A binder at this site on a SEL1-like repeat protein from Alphaproteobacteria faced a mixed chemical problem: its helices expose greasy side chains beside charged ones, and covering the former risks stripping water from the latter. The binder was a nanobody.

Target: MGCVDKELEAFVFERLSAARQGQKTALYDLGLLYSAGQGVEKNNIEAYKFFNLAARRGLKRAKVDLHDVSKIMKGTEIKEAKQKCKDWLHL

Starting nanobody: QVQLVESGGGSVQAGGSLRLSCAASGYTFRIKVMGWFRQAPGKEREGVAALMISMRFPYYADSVKGRFTVSLDNAKNTVYLQMNSLKPEDTALYYCAAAARLTSLPLSPSEYDYWGQGTQVTVSA

Predicted starting complex, target first:
Amino acid sequence: MGCVDKELEAFVFERLSAARQGQKTALYDLGLLYSAGQGVEKNNIEAYKFFNLAARRGLKRAKVDLHDVSKIMKGTEIKEAKQKCKDWLHL
Amino acid sequence: QVQLVESGGGSVQAGGSLRLSCAASGYTFRIKVMGWFRQAPGKEREGVAALMISMRFPYYADSVKGRFTVSLDNAKNTVYLQMNSLKPEDTALYYCAAAARLTSLPLSPSEYDYWGQGTQVTVSA
């Protein structure tokens, strides 16, 4: 495991902590990381979820990325991502 | 449409320092990553450093780690490459590049959509 891999994994962990506190830029960064598979396994459902959560907190650029990722997702995947948004907000 | 303009190249003795700048203009709202690439005569273009813009998370080629630092001035839409402890093998044409998507391969030239014209760096022994 290289030093960059460890730094990126630690960065993802810190972003998750900040996202749990409702920080909209951390939510957005997680959306990007999941969409690209950086520090986490690529996952469009998680990317959709985090972009949506960031947009709900008023980060307008997240709406653009939410739209972009939705174009490559199945309806069932979007439904799952929306449920995960509800779960996130409820803990 | 995004335009990238590099500056700050020049000639320097080995052990010296240079700071390159890449000013981005146009529709920069969608830019997710900016990178620095270099090409020496007769060699393939190679990734040097990259920065995930929103996160300010840097990537470096092994050959430059500890010597080069990439950074962002978001107010000026400008990415910098601070090059310290320069060596003759760092001599190359340096390009700035940008992409509207994040990539798992931030040091790969094929992942980038927009390119500057390049700035020459020459390091003499």

All structures and outcomes here were computed, and none was measured. Positions are numbered sequentially along each chain, without an antibody scheme. Each trial modified the reference, meaning the best design so far.

## Trial 1: CDR2 and CDR3

Flag on M to I at position 55, A to R at 99 and S to G at 104: a large predicted affinity loss. Binder M55 had lain against target F11, D29, L32 and L33, while I55 lost the leucines, perhaps for lack of reach. Elsewhere, binder T103 lost its backbone hydrogen bond to target Q38.

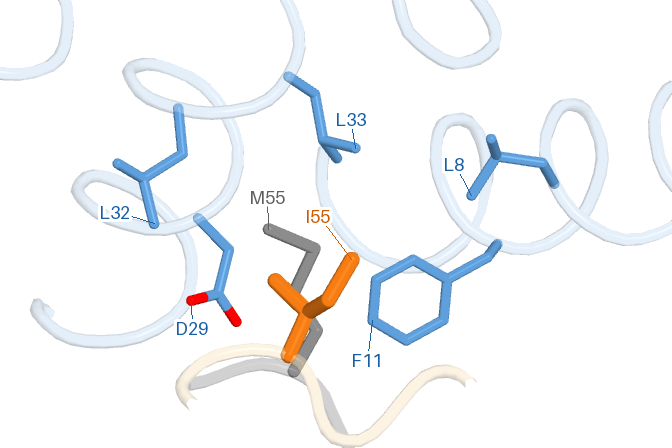
M to I at position 55 near target F11, D29, L32 and L33, with the old side chain gray, the new one orange and the target blue. In every panel, a dashed line is a polar contact in that particular model; the description keeps to bonds found in a majority of the models.

## Trial 2: positions 57, 102 and 105

Upon F to N at position 57, L to I at 102 and L to Y at 105, the complex was predicted to form far less readily. No reliable pose emerged. Binder F57 had covered target E7, L8 and F11, a job that small, polar asparagine probably suited poorly.

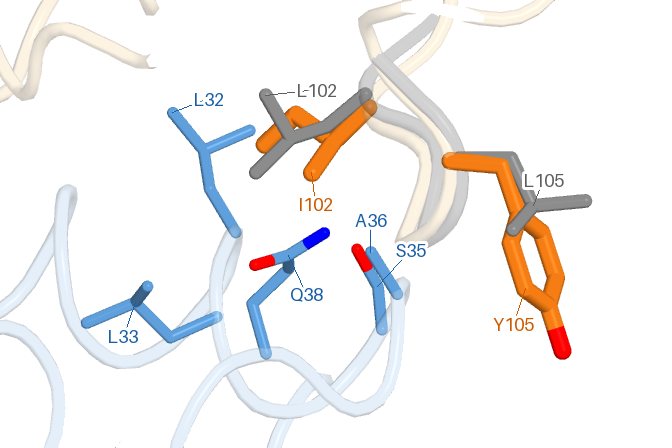
L to I at position 102 and L to Y at 105, overlaid on the reference pose near target L32, A36 and Q38.

## Trial 3: CDR1 and position 59

Changing F to W at position 29, R to A at 30, K to L at 32 and Y to R at 59 was likely a major setback. The model could not place this variant confidently. Binder R30 and K32 had formed salt bridges with target D68 and D65, respectively, and neither replacement could supply that charge.

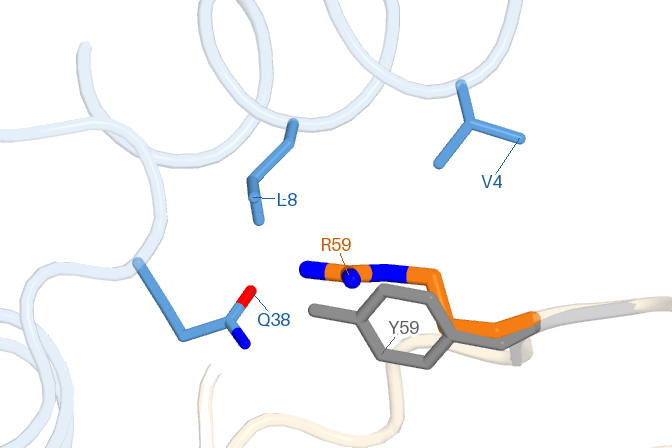
Y to R at position 59, overlaid on the reference pose near target V4, L8 and Q38.

## Trial 4: side-chain size

Flag on F to L at position 57, Y to S at 59, L to F at 102 and S to G at 104: a steep predicted drop in affinity. Binder L57 only grazed target L8, and S59 lost the tyrosine's contacts with target V4 and Q38. Binder F102 kept target L32 and A36 and added Q38, so the damage may have lain in CDR2.

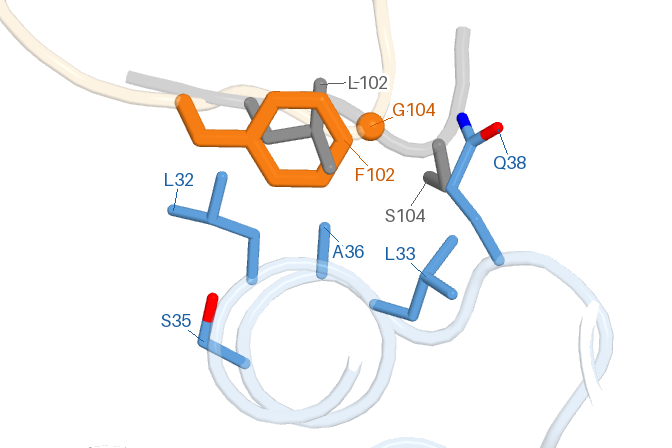
L to F at position 102 and S to G at 104, near target L32, A36 and Q38.

## Trial 5: positions 57, 106 and 107

Upon F to W at position 57, P to L at 106 and L to T at 107, the modelled complex formed more readily. Binder W57 covered the same target E7, L8 and F11, plausibly more fully with its larger ring, although the other substitutions, both without steady contacts, may have contributed. Binder Y59 lost its hydrogen bond to target Q38. This became the reference.

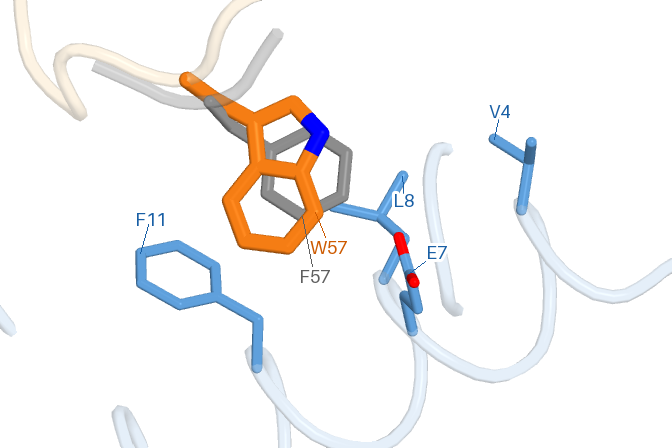
F to W at position 57, near target E7, L8 and F11.

## Trial 6: aromatic exchanges

Changing F to Y at position 29, M to W at 55, W to Y at 57 and Y to L at 59 was predicted to be a severe setback. No trustworthy pose resulted. Tryptophan may have been too bulky for the space binder M55 had filled among target F11, D29, L32 and L33.

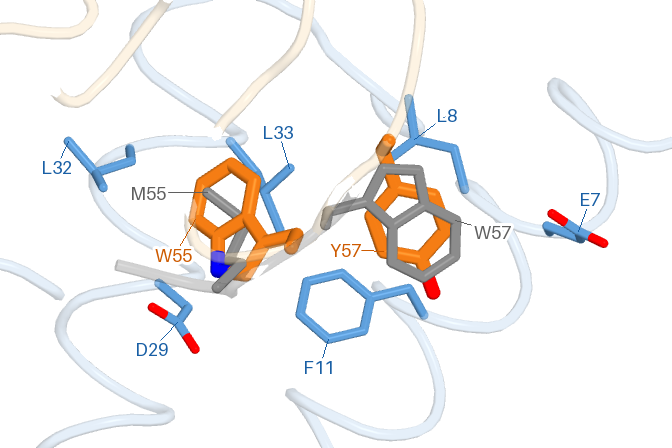
M to W at position 55 and W to Y at 57, near target L8, F11, L32 and L33.

## Trial 7: positions 55, 57, 103 and 104

Flag on M to I at position 55, W to F at 57, T to Y at 103 and S to G at 104: much weaker predicted binding. Binder I55 again missed target L32, while F57 kept tryptophan's partners with a smaller ring. Binder Y103 merely brushed the target, apparently offering little in return.

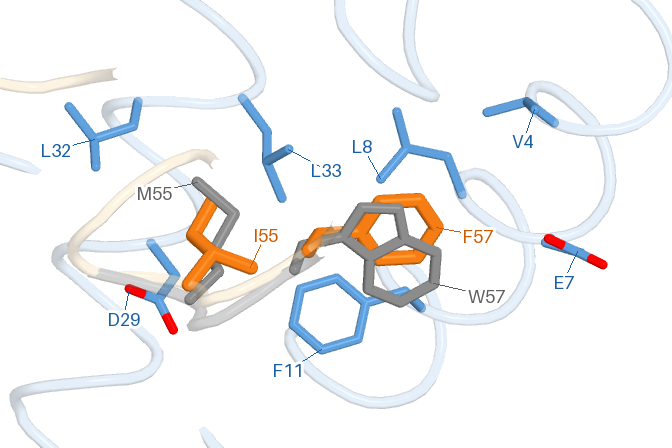
M to I at position 55 and W to F at 57, near target L8, F11, L32 and L33.

## Trial 8: across the loops

Upon F to L at position 29, M to L at 55, L to P at 105 and S to E at 110, the computed complex formed far less readily. Binder L55 kept all of methionine's partners, L29 traded target V64 for K60, and the CDR3 substitutions made no steady contact. These contacts did not explain so large a loss.

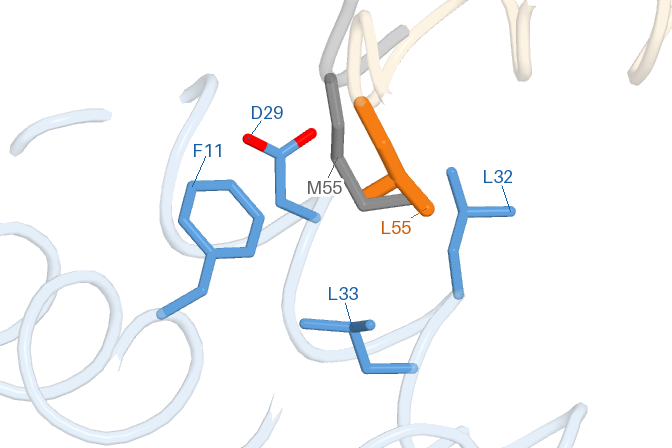
M to L at position 55, near target F11, D29, L32 and L33.

## Trial 9: moving phenylalanines

Changing F to L at position 29, M to F at 55, W to F at 57 and T to S at 103 was likely a large setback. Binder F55 retained methionine's partners, but F57 lost target F11, and L29 loosened from target R61 and V64. A new backbone hydrogen bond from binder S103 to target Q38 apparently could not compensate.

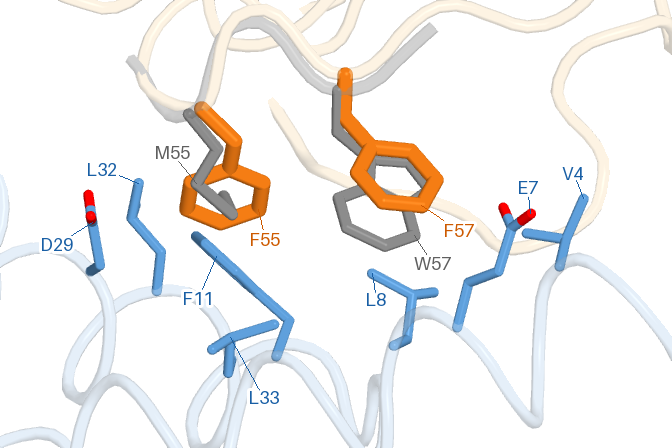
M to F at position 55 and W to F at 57, near target E7, L8, F11 and L32.

## Trial 10: positions 31, 54, 59 and 102

Flag on I to R at position 31, S to T at 54, Y to Q at 59 and L to M at 102: a predicted affinity loss. Binder T54 preserved serine's packing on target Y28 and hydrogen bond to D29, and added R61. Binder M102 lost target L33, a possible cause, since R31 and Q59 replaced residues with little or no contact.

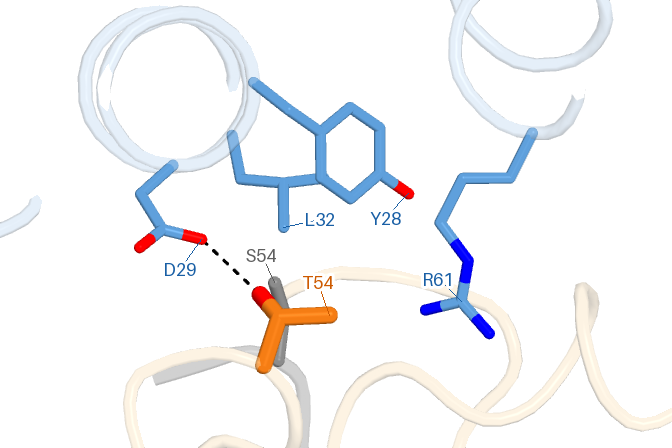
S to T at position 54, near target Y28, D29 and R61.

## Trial 11: positions 29, 30, 59 and 100

Upon F to L at position 29, R to K at 30, Y to G at 59 and A to R at 100, the complex was predicted to form more readily. Binder K30 kept the salt bridge to target D68 and picked up V64, which L29 gave up while packing on R61. Binder G59 and R100 made no steady contact, but M52 and S104 newly engaged target Q38. No single substitution could take the credit, and all were carried into the new reference.

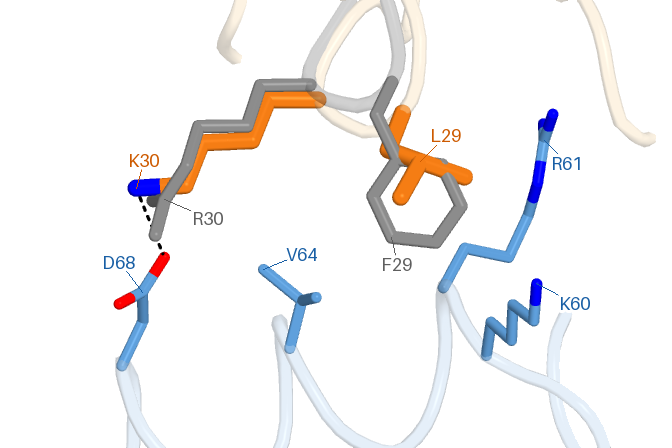
R to K at position 30 and F to L at 29, near target R61, V64 and D68.

## Trial 12: positions 27, 54 and 102

Changing Y to Q at position 27, S to N at 54 and L to I at 102 was a major predicted setback. Binder N54 hydrogen-bonded to target R61 instead of D29. Binder I102 held target L32 and A36 but lost L33 and Q38, suggesting that branching near the backbone fitted less well.

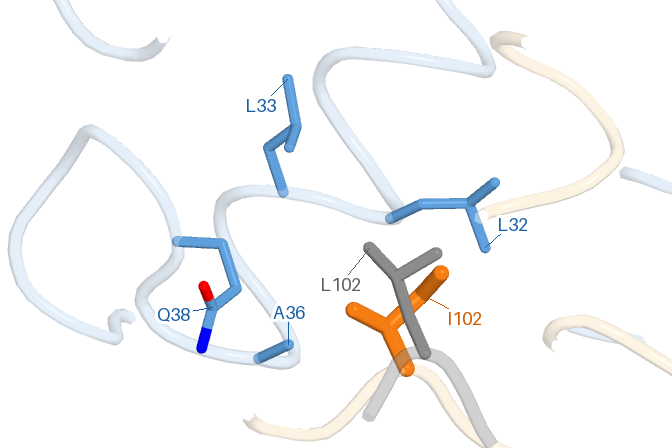
L to I at position 102, near target L32, L33, A36 and Q38.

## Trial 13: positions 27, 30, 53 and 102

Flag on Y to A at position 27, K to S at 30, I to D at 53 and L to P at 102: a large expected affinity loss. The binder's placement became uncertain. Serine could not replace the salt bridge to target D68, and proline probably could not reproduce leucine's packing around target L32 and L33.

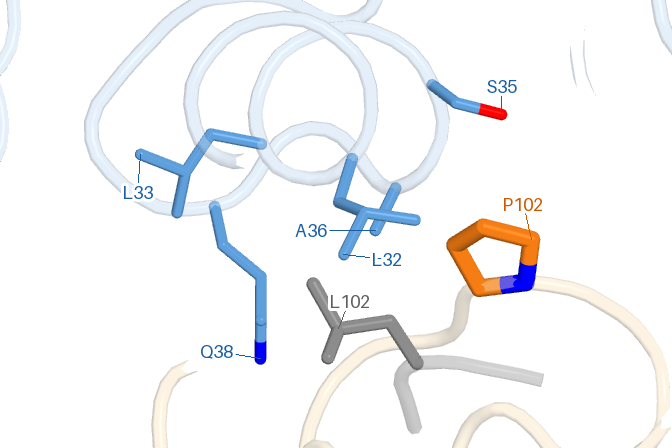
L to P at position 102, near target L32, L33, A36 and Q38.

## Trial 14: CDR1 and CDR3

Upon Y to S at position 27, K to F at 32, L to V at 102 and S to H at 104, the modelled complex formed far less readily. No dependable pose was found. Binder K32 had laid its carbon chain on target L32 and paired its charge with D65, and phenylalanine could at best do the former.

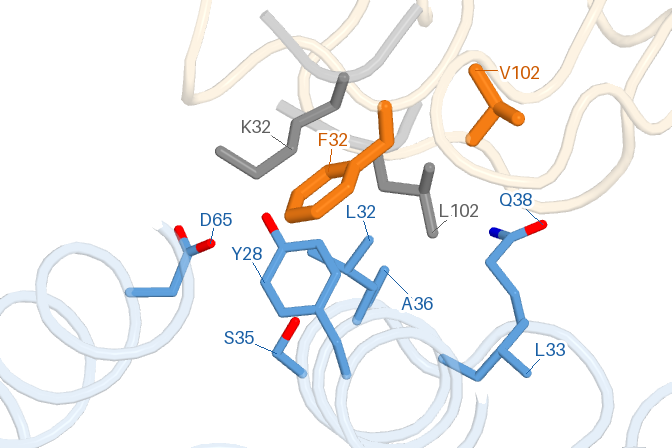
K to F at position 32 and L to V at 102, near target L32, A36 and D65.

## Trial 15: positions 29, 30, 110 and 112

Changing L to I at position 29, K to R at 30, S to K at 110 and Y to V at 112 was likely an improvement. Binder I29 kept packing on target R61 and added V64 and a backbone hydrogen bond to R61, a plausible source of the gain. Binder R30 retained lysine's partners, K110 and V112 made no steady contact, and S104 lost its hydrogen bond to target Q38. This became the reference.

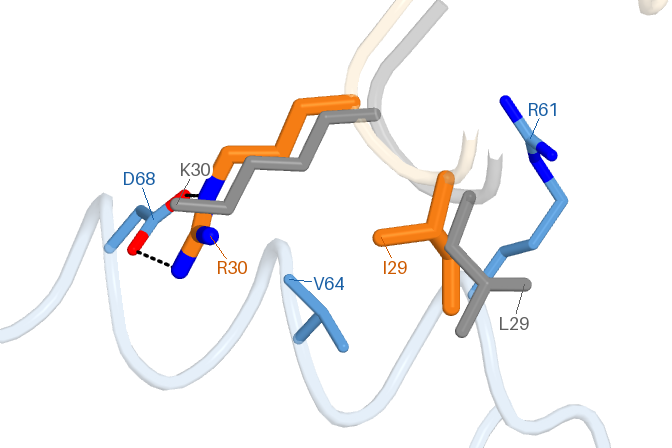
L to I at position 29 and K to R at 30, near target R61, V64 and D68.

## Trial 16: CDR1 and CDR2

Flag on I to D at position 31, K to G at 32, S to L at 54 and W to E at 57: a sharp predicted fall in affinity. The model settled on no convincing pose. Binder G32 and L54 lacked the groups that had bonded to target D65 and D29, and E57 probably brought an unwelcome negative charge beside target E7.

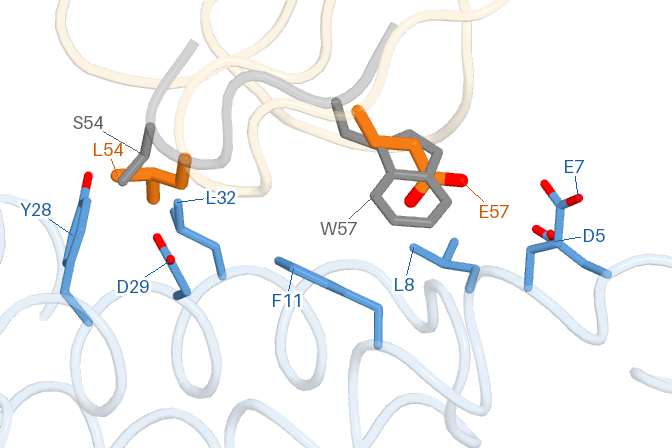
S to L at position 54 and W to E at 57, overlaid on the reference pose near target E7, F11, Y28 and D29.

## What the predictions favored

The best design came from trial 15 and built on trials 5 and 11. It was predicted to be far better than the start, with a confidently modelled interface.

Final nanobody: QVQLVESGGGSVQAGGSLRLSCAASGYTIRIKVMGWFRQAPGKEREGVAALMISMRWPGYADSVKGRFTVSLDNAKNTVYLQMNSLKPEDTALYYCAAARRLTSLLTSPKEVDYWGQGTQVTVSA

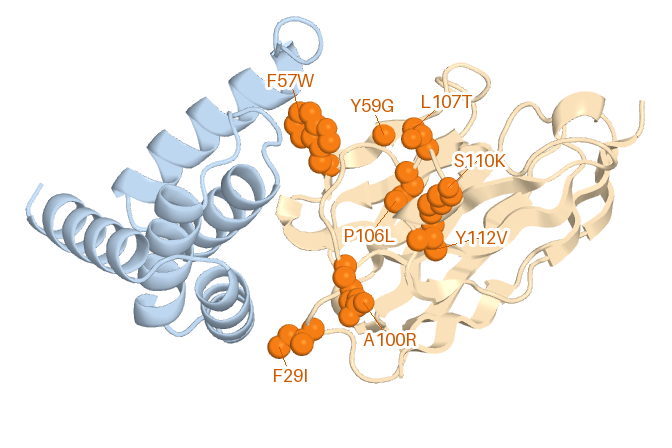
The final complex, with the target pale blue, the binder pale orange and side chains that differ from the start as orange spheres.

The predictions favored a hydrophobic core: binder W57 over target E7, L8 and F11, flexible M55 among F11, D29, L32 and L33, and L102 against L32, L33, A36 and Q38. Around it, they favored binder K32 paired with target D65, R or K at 30 paired with D68, small, polar S54 bonded to D29, and I29 against R61 and V64. Binder Y59 and the hydrogen bonds to target Q38 appeared dispensable.

The changes to avoid were removing either positive charge, putting a small or polar residue at binder position 57, and replacing binder M55, L102 or S54, even conservatively. Because substitutions always came in groups, these preferences remained inferences from recurring patterns.